# Editing an antibody Fv against a Eubacteriales DNA-binding protein

The target is a DNA-binding protein from Eubacteriales, or possibly one domain of it: MAAKAKINTARDLFYFSDDIMRITGFSQSKSYKIIKQMNKELEAQGKLTFEGRVSKRYFNERLGLDVDTRQKSRA

The starting Fv, numbered sequentially along its heavy (H:) and light (L:) chains, is: VH: QVQLQQSAAELARPGASVKMSCKASGYDFTIYLMHWIKQRPGQGLEWIGYIFQPFNIEEYNQKFRDKTTLTADKSSSTAYMQLSSLTSEDSAVYYCARSKGPRSPLDYWGQGTLVTVSA VL: QAVVTQESALTTSPGETVTLTCRSSTGAVFDSDPWNWVQEKPDHLFTGLIGGKNTRAPGVPARFSGSLIGDKAALTITGAQTEDEAIYFCALVTPNNNVFGGGTKLTVL

This is the structural model for those sequences.
């Protein structure tokens, strides 16, 4: 049984710089600036953040992206 | 009804600075890039750079890096471009234009701001 | 450092299909290379037509399409109309530039 759940769990909840590059078309450097700024906004609201990644929910809401984050896993 | 309304024409002396504005309406200013483009009379277009507020993301054409400063004010949905150390080479029409991302269409353009630099 | 080259002028007629091209001095155009296409009508009226990987901007008529043809980016107008008479600019999009061509004057007679 492959032990991929830990990495998948992190990617389920957070965007990393490579995700933001793919979504937005920005360079890695600029994508990191987006992460840092959004995490500053979240910290100002009293939320816990982690370096190098940003909450998918916050990112999508903040940029007005209409992305279904609930995953359609039903048959 | 996306609109980009640019400030009035500027007449300036060599060595001075000018600051022009581009007021956006009809969309969420904070999720689009604002680009600036130069057109000299009878010539094509030169891309200057973009700003993406509030993320403090900017990119400049190397040619214009020491000439231009891009800023924005999200509360008024207005982007600004300052041209410094003006010379006759800076006499042109300057446009703002928006895009959703750095590789997305420049879909809406302002009407242009004419800058005339005269001795 | 790239130089983008366009036809200086083209003439077509209403209902014809016309293709405008853009070529980069740096050689072959790749599928991942984004291009912008912009229309200028009289009195400096600019509108964006195509960007990214050949995505039409909102409100742009379906007769405008972008493609890659050989080593060139192409804008095709299928069934040109008299209101399509304009100057058309392309730009090669790079991480730190948008390199505009000199523009193609399209006349529709």
């Amino acid at each position: 049984m492959a032990a991929k759940a830990k990495i998948n769990t992190a990617r389920d909840l957070f965007y990393f710089s490579d995700d933001i590059m793919r979504i937005t078309g920005f360079s890695q450097s600029k994508s990191y600036k987006i992460i840092k700024q959004m995490n500053k906004e979240l910290e100002a609201q009293g939320k816990l953040t982690f370096e190098g990644r940003v909450s998918k929910r916050y990112f999508n809401e903040r940029l007005g992206l209409d992305v279904d984050t609930r995953q359609k896993s039903r048959a | 009804q996306v609109q980009l309304q640019q400030s009035a024409a500027e007449l300036a002396r060599p060595g001075a600075s000018v600051k022009m504005s581009c007021k956006a309406s009809g969309y969420d200013f904070t999720i689009y890039l604002m680009h600036w483009i130069k057109q000299r009379p009878g010539q094509g277009l030169e891309w200057i750079g973009y700003i993406f507020q509030p993320f403090n993301i900017e990119e400049y054409n190397q040619k214009f890096r020491d000439k231009t400063t891009l800023t924005a004010d999200k509360s008024s949905s207005t982007a600004y471009m300052q041209l410094s150390s003006l010379t006759s080479e800076d006499s042109a029409v300057y446009y703002c234009a928006r895009s959703k991302g750095p590789r997305s269409p420049l879909d809406y353009w302002g009407q242009g701001t004419l800058v005339t630099v005269s001795a | 450092q790239a130089v983008v080259t366009q036809e200086s002028a083209l003439t077509t007629s209403p209902g014809e299909t016309v293709t405008l091209t853009c070529r980069s001095s740096t050689g072959a155009v790749f599928d991942s290379d984004p291009w912008n296409w912009v229309q200028e009508k009289p009195d400096h009226l600019f509108t964006g037509l195509i960007g990214g990987k050949n995505t039409r901007a909102p409100g742009v008529p379906a007769r405008f399409s972008g493609s890659l043809i050989g080593d060139k980016a192409a804008l095709t107008i299928t069934g040109a109309q008299t209101e399509d008479e304009a100057i058309y600019f392309c730009a090669l999009v790079t991480p730190n530039n948008n390199v505009f061509g000199g523009g193609t004057k399209l006349t529709v007679l």

All structures and binding effects here are computed predictions, with no experimental measurements behind them.

## H:E58T and H:G101F

In the H:E58T, H:G101F mutant, the predicted interaction with the target is greatly strengthened. H:Gly101, in CDR-H3, only grazes target Thr24, whereas the new ring lies against Thr24, Leu63 and Leu65. Either residue at H:58 merely brushes target Lys30.

Elsewhere, H:Lys100 gains a hydrogen bond to the target Leu63 backbone, the H:Asn56 backbone bonds to target Lys33, and H:Pro102 reaches target Thr24. Covering the nonpolar leucines is a likely source of the gain, though neither edit is tested alone. This mutant becomes the template.

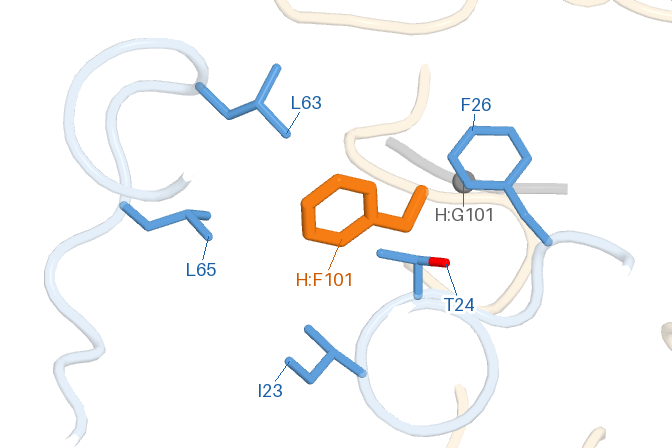
H:G101F, with the old residue gray and the new one orange, beside target Ile23, Thr24, Phe26, Leu63 and Leu65 in blue. Each close-up shows one of several predicted models, with close polar atoms joined by dashes; the text counts only contacts that most of the models share.

## H:F55R and H:R103E

Predicted binding under H:F55R and H:R103E is severely impaired. In the template, H:Phe55 of CDR-H2 touches target Ile34, Gln37, Met38, Arg62 and Leu63, and H:Arg103 rests on target Gly25. The mutant cannot be placed reliably, so its contacts are unknown. A positive charge may suit the partly nonpolar patch beside Arg62 poorly, and the charge reversal at H:103 may also contribute. The template stays.

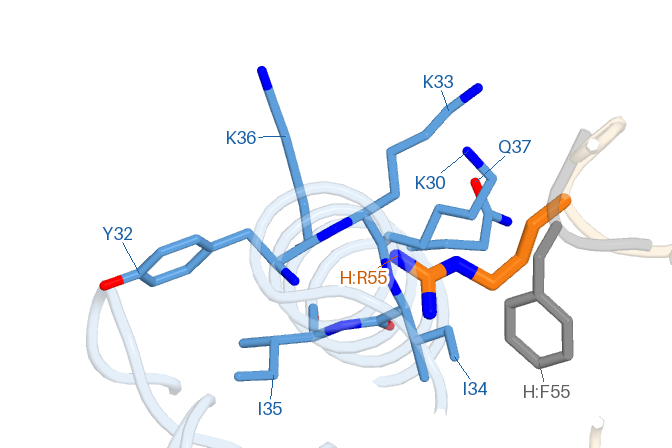
H:F55R laid onto the template's pose, near target Lys30, Lys33, Ile34 and Gln37.

## H:I57D and H:R103K

Versus the template, H:I57D with H:R103K is predicted to bind better. H:Asp57 gives up isoleucine's contact with target Ile34 but forms salt bridges with Lys30 and Lys33. H:Lys103 keeps arginine's contact with target Gly25, adds Ile23 and Thr24, hydrogen-bonds to the Arg22 backbone and pairs backbone to backbone with Thr24.

H:Phe52 gains target Ile34 and Leu63, while H:Phe55 loses Leu63 and H:Asn56 loses its bond to Lys33. Charge pairing and a closer CDR-H3 fit could both help. Both edits enter the template.

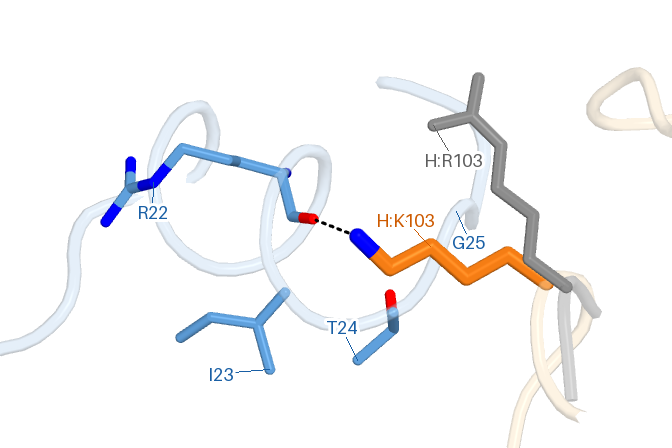
H:R103K beside target Arg22, Ile23, Thr24 and Gly25.

## H:F101L and H:P102K

According to the structural model, H:F101L with H:P102K decreases binding. The template's H:Phe101 now spans target Thr24, Phe26, Leu63 and Leu65. Leucine reaches Ile23 but releases Phe26 and Leu63. H:Lys102 trades proline's packing against target Thr24 for a backbone hydrogen bond, and L:Pro95 gains target Phe26. These additions apparently cannot replace the broad ring, proline's rigidity, or both. Neither edit is kept.

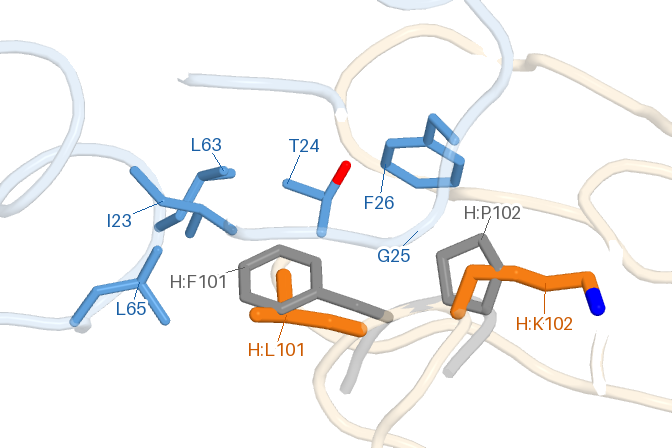
H:F101L and H:P102K with target Ile23 through Phe26, Leu63 and Leu65.

## H:F52Y and H:K103E

In the H:F52Y, H:K103E mutant, the modelled interaction is weakened. H:Tyr52 retains target Phe26 but loses Ile34 and Leu63, perhaps because its hydroxyl suits those nonpolar neighbours poorly. H:Glu103 keeps the backbone pairing with target Thr24, yet loses Ile23 and the bond to Arg22. Glutamate's side chain cannot donate a hydrogen bond as lysine's does. The template is unchanged.

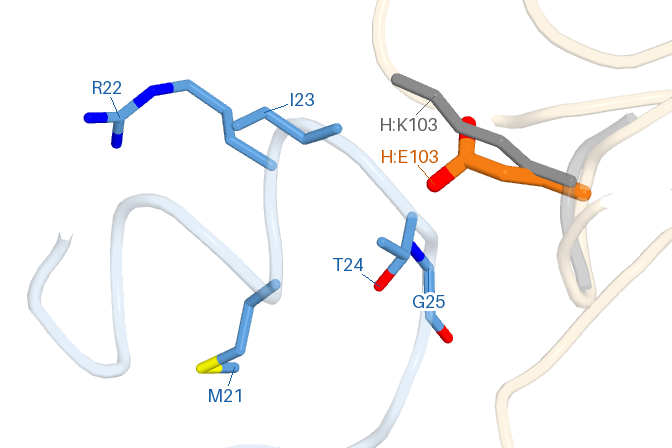
H:K103E beside target Met21 through Gly25.

## H:F52W and L:P95A

Computed binding under H:F52W and L:P95A is impaired. H:Trp52 meets target Phe26, Ile34 and Leu63 just as phenylalanine does, and L:Ala95, in CDR-L3, keeps proline's contact with target Ser27. The contacts do not explain the decline, and both edits are dropped.

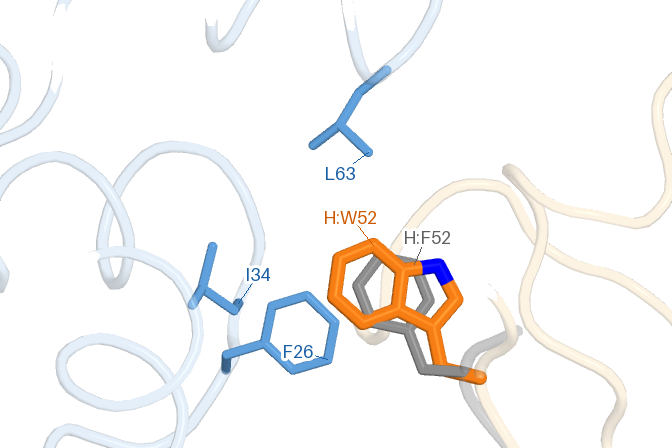
H:F52W among target Phe26, Ile34 and Leu63.

## H:D57S and H:K103N

Versus the template, H:D57S with H:K103N is expected to bind about equally well. H:Ser57 loses the salt bridges to target Lys30 and Lys33, and H:Phe52 leaves target Ile34. H:Asn103 replaces the bond to target Arg22 with bonds to the Ile23 and Thr24 backbones. Either these compensate or the salt bridges contribute less than they appear to. The template stands.

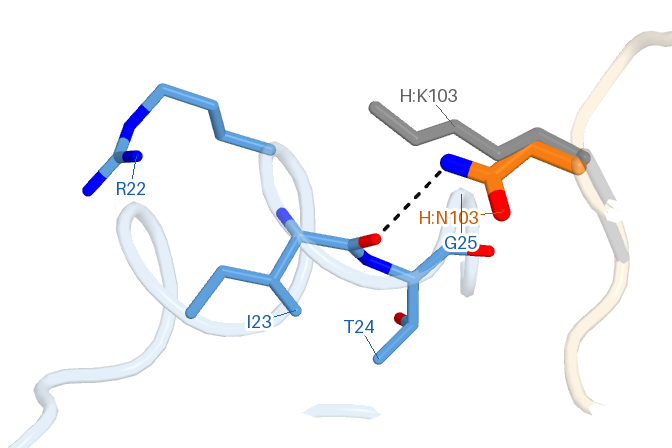
H:K103N alongside target Arg22 through Gly25.

## H:K100V and H:K103T

According to the model, H:K100V with H:K103T decreases binding. H:Val100 has no side-chain donor, loses the bond to the target Leu63 backbone and only skims Leu65. H:Thr103 hydrogen-bonds to target Thr24 but no longer reaches Arg22, Ile23 or Gly25. Reduced reach to the target's backbone is a plausible cost at either position. Both lysines stay.

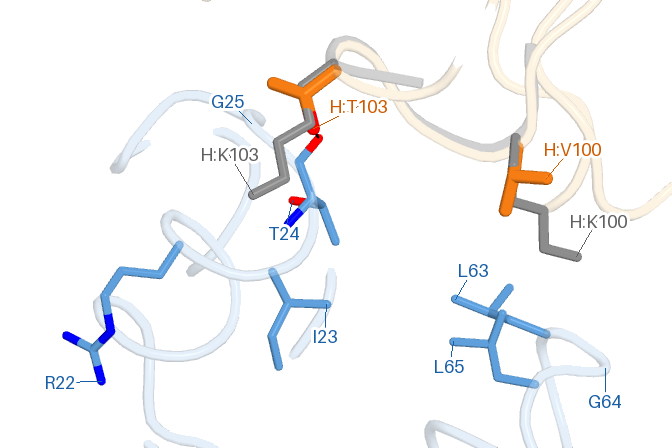
H:K103T and H:K100V with target Arg22 through Gly25 and Leu63 through Leu65.

## H:F55T and H:F101D

In the H:F55T, H:F101D mutant, the predicted interaction is greatly weakened. H:Thr55 keeps target Ile34 and Gln37 but loses Met38, while H:Asp101 retains only target Thr24. H:Phe52 also parts from target Leu63, and H:Pro102 from Thr24. Removing both rings probably uncovers nonpolar surface, and a carboxylate is a poor partner for the leucines. The template holds.

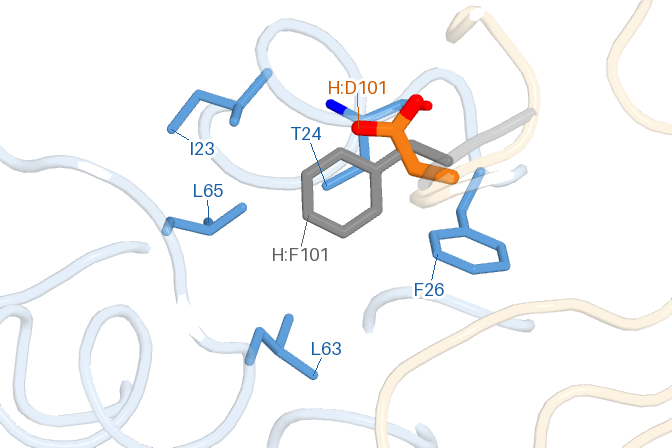
H:F101D with target Ile23, Thr24, Phe26, Leu63 and Leu65.

## H:D57L and H:K100N

Modelled binding under H:D57L and H:K100N is sharply impaired. H:Leu57 touches target Lys30, Lys33 and Ile34 but cannot form salt bridges. H:Asn100 loses the bond to the target Leu63 backbone, perhaps because it is too short. Packing is also lost between H:Phe52 and target Ile34, and between H:Glu59 and target Lys30.

The earlier serine mutant gives up the same salt bridges at little net cost, which points toward H:Lys100 mattering, although the paired edits leave this unproven. Neither edit is retained.

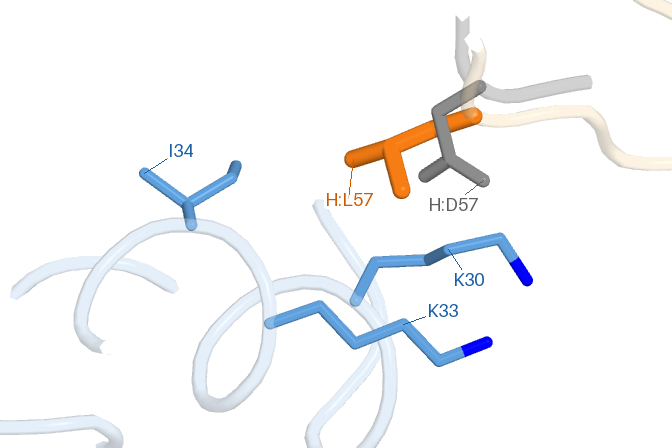
H:D57L beside target Lys30, Lys33 and Ile34.

## H:Y50G and H:F101I

Versus the template, H:Y50G with H:F101I is predicted to bind worse. H:Tyr50, in CDR-H2, lies against target Phe26 and Lys30, whereas glycine makes no lasting contact. H:Ile101 holds only target Thr24, suggesting that shape matters here alongside hydrophobicity. H:Pro54 gains target Leu63, but H:Leu33 loses Phe26 and H:Phe52 loses Ile34. The template remains.

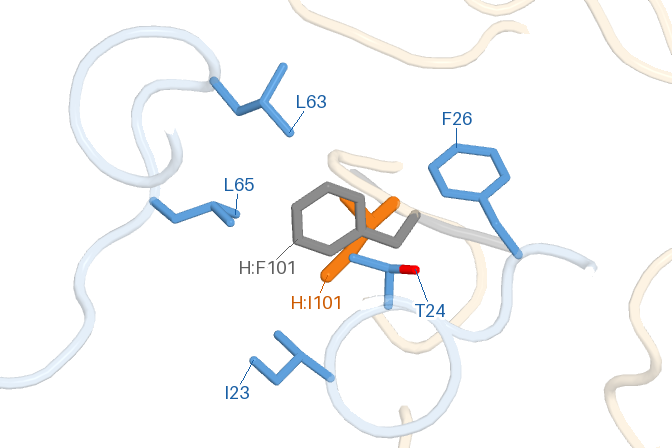
H:F101I near target Ile23, Thr24, Phe26, Leu63 and Leu65.

## H:Y50N and H:F101H

In the structural model, H:Y50N with H:F101H decreases binding. H:Asn50 leaves target Phe26 and scarcely reaches Lys30, and the H:Thr58 backbone loses its bond to that lysine. H:His101 keeps target Thr24 and Phe26 and bonds to the Thr24 backbone, but misses Leu63 and Leu65. A smaller, polar ring seems an incomplete substitute, though the missing tyrosine may share the blame. Both edits are discarded.

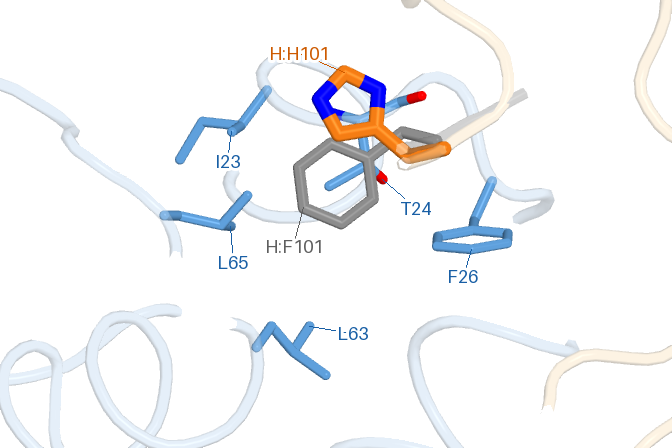
H:F101H with target Ile23, Thr24, Phe26, Leu63 and Leu65.

## H:F52Q and H:E59D

In the H:F52Q, H:E59D mutant, the computed interaction is much weaker. Polar H:Gln52 keeps target Phe26 but loses Ile34 and Leu63. H:Asp59 still touches target Lys30, yet the salt bridge disappears, presumably because the acid is one methylene shorter. Lost nonpolar contact and lost charge pairing could both count. The template is kept.

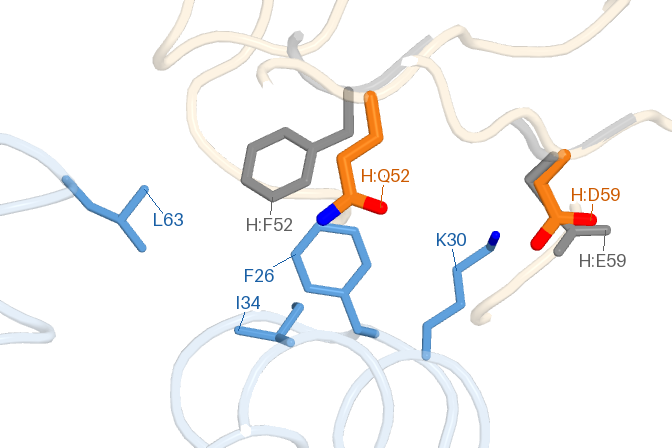
H:F52Q and H:E59D with target Phe26, Lys30, Ile34 and Leu63.

## H:P54V and L:P95D

Predicted binding under H:P54V and L:P95D is roughly preserved. H:Pro54 only grazes target Arg62 and Leu63, while valine's backbone bonds to Gln37. L:Asp95 largely withdraws from target Ser27. H:Phe55 regains target Leu63, but H:Leu33 and H:Tyr50 lose Phe26, and H:Phe52 loses Ile34. Gains and losses appear to balance, and neither edit is carried forward.

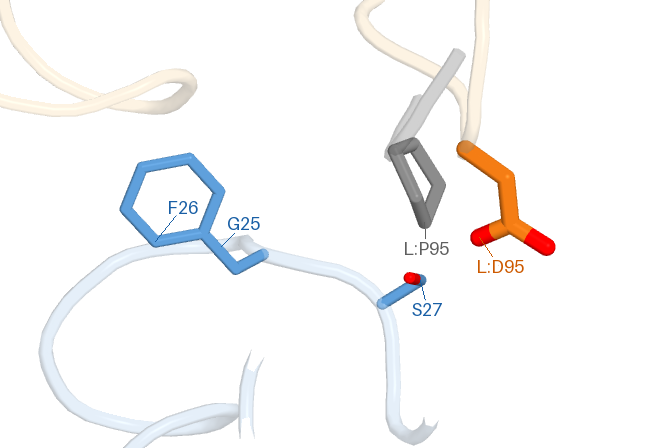
L:P95D beside target Gly25, Phe26 and Ser27.

## H:F52Y and H:F101Q

Versus the template, H:F52Y with H:F101Q is expected to bind far worse. H:Tyr52 again loses target Ile34 and Leu63. H:Gln101 keeps target Thr24 and Leu65 but releases Phe26 and Leu63. H:Lys100 also loses its backbone partner, and H:Leu33 leaves target Phe26.

H:Pro54 and H:Phe55 pick up target Leu63, and the proline's backbone bonds to Arg62, but this seemingly cannot offset the disrupted nonpolar cluster. The template stays.

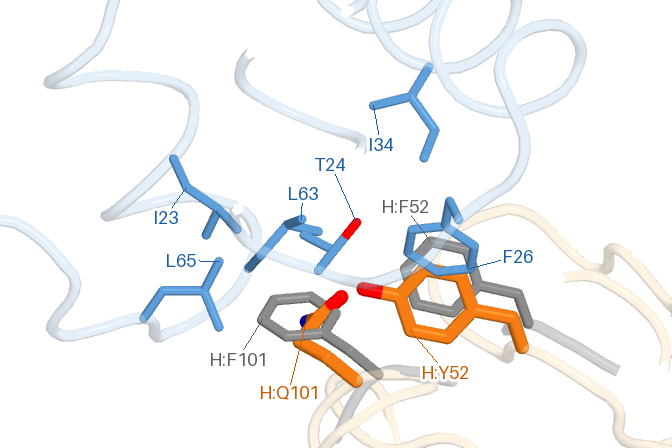
H:F101Q and H:F52Y among target Thr24, Phe26, Ile34, Leu63 and Leu65.

## H:K103R and L:P95S

According to the model, H:K103R with L:P95S decreases binding. H:Arg103 preserves the hydrogen bonds to target Arg22 and Thr24 but loses Ile23, and L:Ser95 still meets target Ser27. The contacts explain little here, though a looser fit at Ile23 or a more flexible CDR-L3 is possible. Neither edit is adopted.

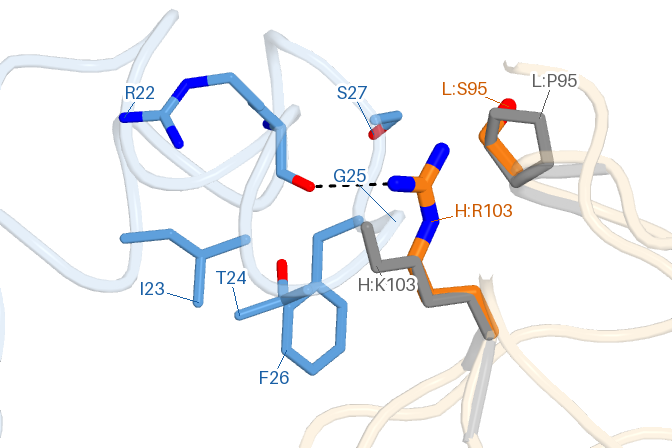
H:K103R and L:P95S with target Arg22 through Ser27.

## The final design and what the target wants

The best design carries H:I57D, H:E58T, H:G101F and H:R103K. It is predicted to bind far better than the start, with a confidently modelled interface.

Its sequence is: VH: QVQLQQSAAELARPGASVKMSCKASGYDFTIYLMHWIKQRPGQGLEWIGYIFQPFNDTEYNQKFRDKTTLTADKSSSTAYMQLSSLTSEDSAVYYCARSKFPKSPLDYWGQGTLVTVSA VL: QAVVTQESALTTSPGETVTLTCRSSTGAVFDSDPWNWVQEKPDHLFTGLIGGKNTRAPGVPARFSGSLIGDKAALTITGAQTEDEAIYFCALVTPNNNVFGGGTKLTVL

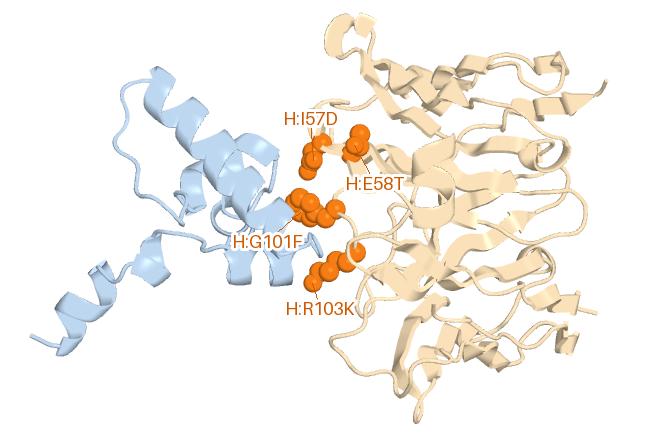
The whole final complex, with the target pale blue, the binder pale orange and side chains that differ from the start as orange spheres.

Because every edit comes paired, preferences at single positions are inferences. The predictions favor phenylalanines over the target's nonpolar surface: H:Phe101 on Phe26, Leu63 and Leu65, H:Phe52 on Phe26, Ile34 and Leu63, and H:Phe55 on Ile34 and Met38. H:Tyr50 and H:Pro102 help enclose target Phe26.

Around this core, they favor donors that reach the target's backbone: lysine at H:100, and lysine or possibly asparagine at H:103. Acids suit target Lys30 and Lys33, with glutamate's length preferred at H:59, while H:Asp57 appears replaceable in at least one setting. H:Pro54 and L:Pro95 tolerate a joint change to valine and aspartate.

The predictions argue against shrinking the core rings, replacing them with polar or charged groups, shortening H:Lys100 or placing an acid at H:103. Even mutants with close substitutes, such as tyrosine or tryptophan at H:52 and leucine or isoleucine at H:101, fare worse, so phenylalanine remains the favored choice at both.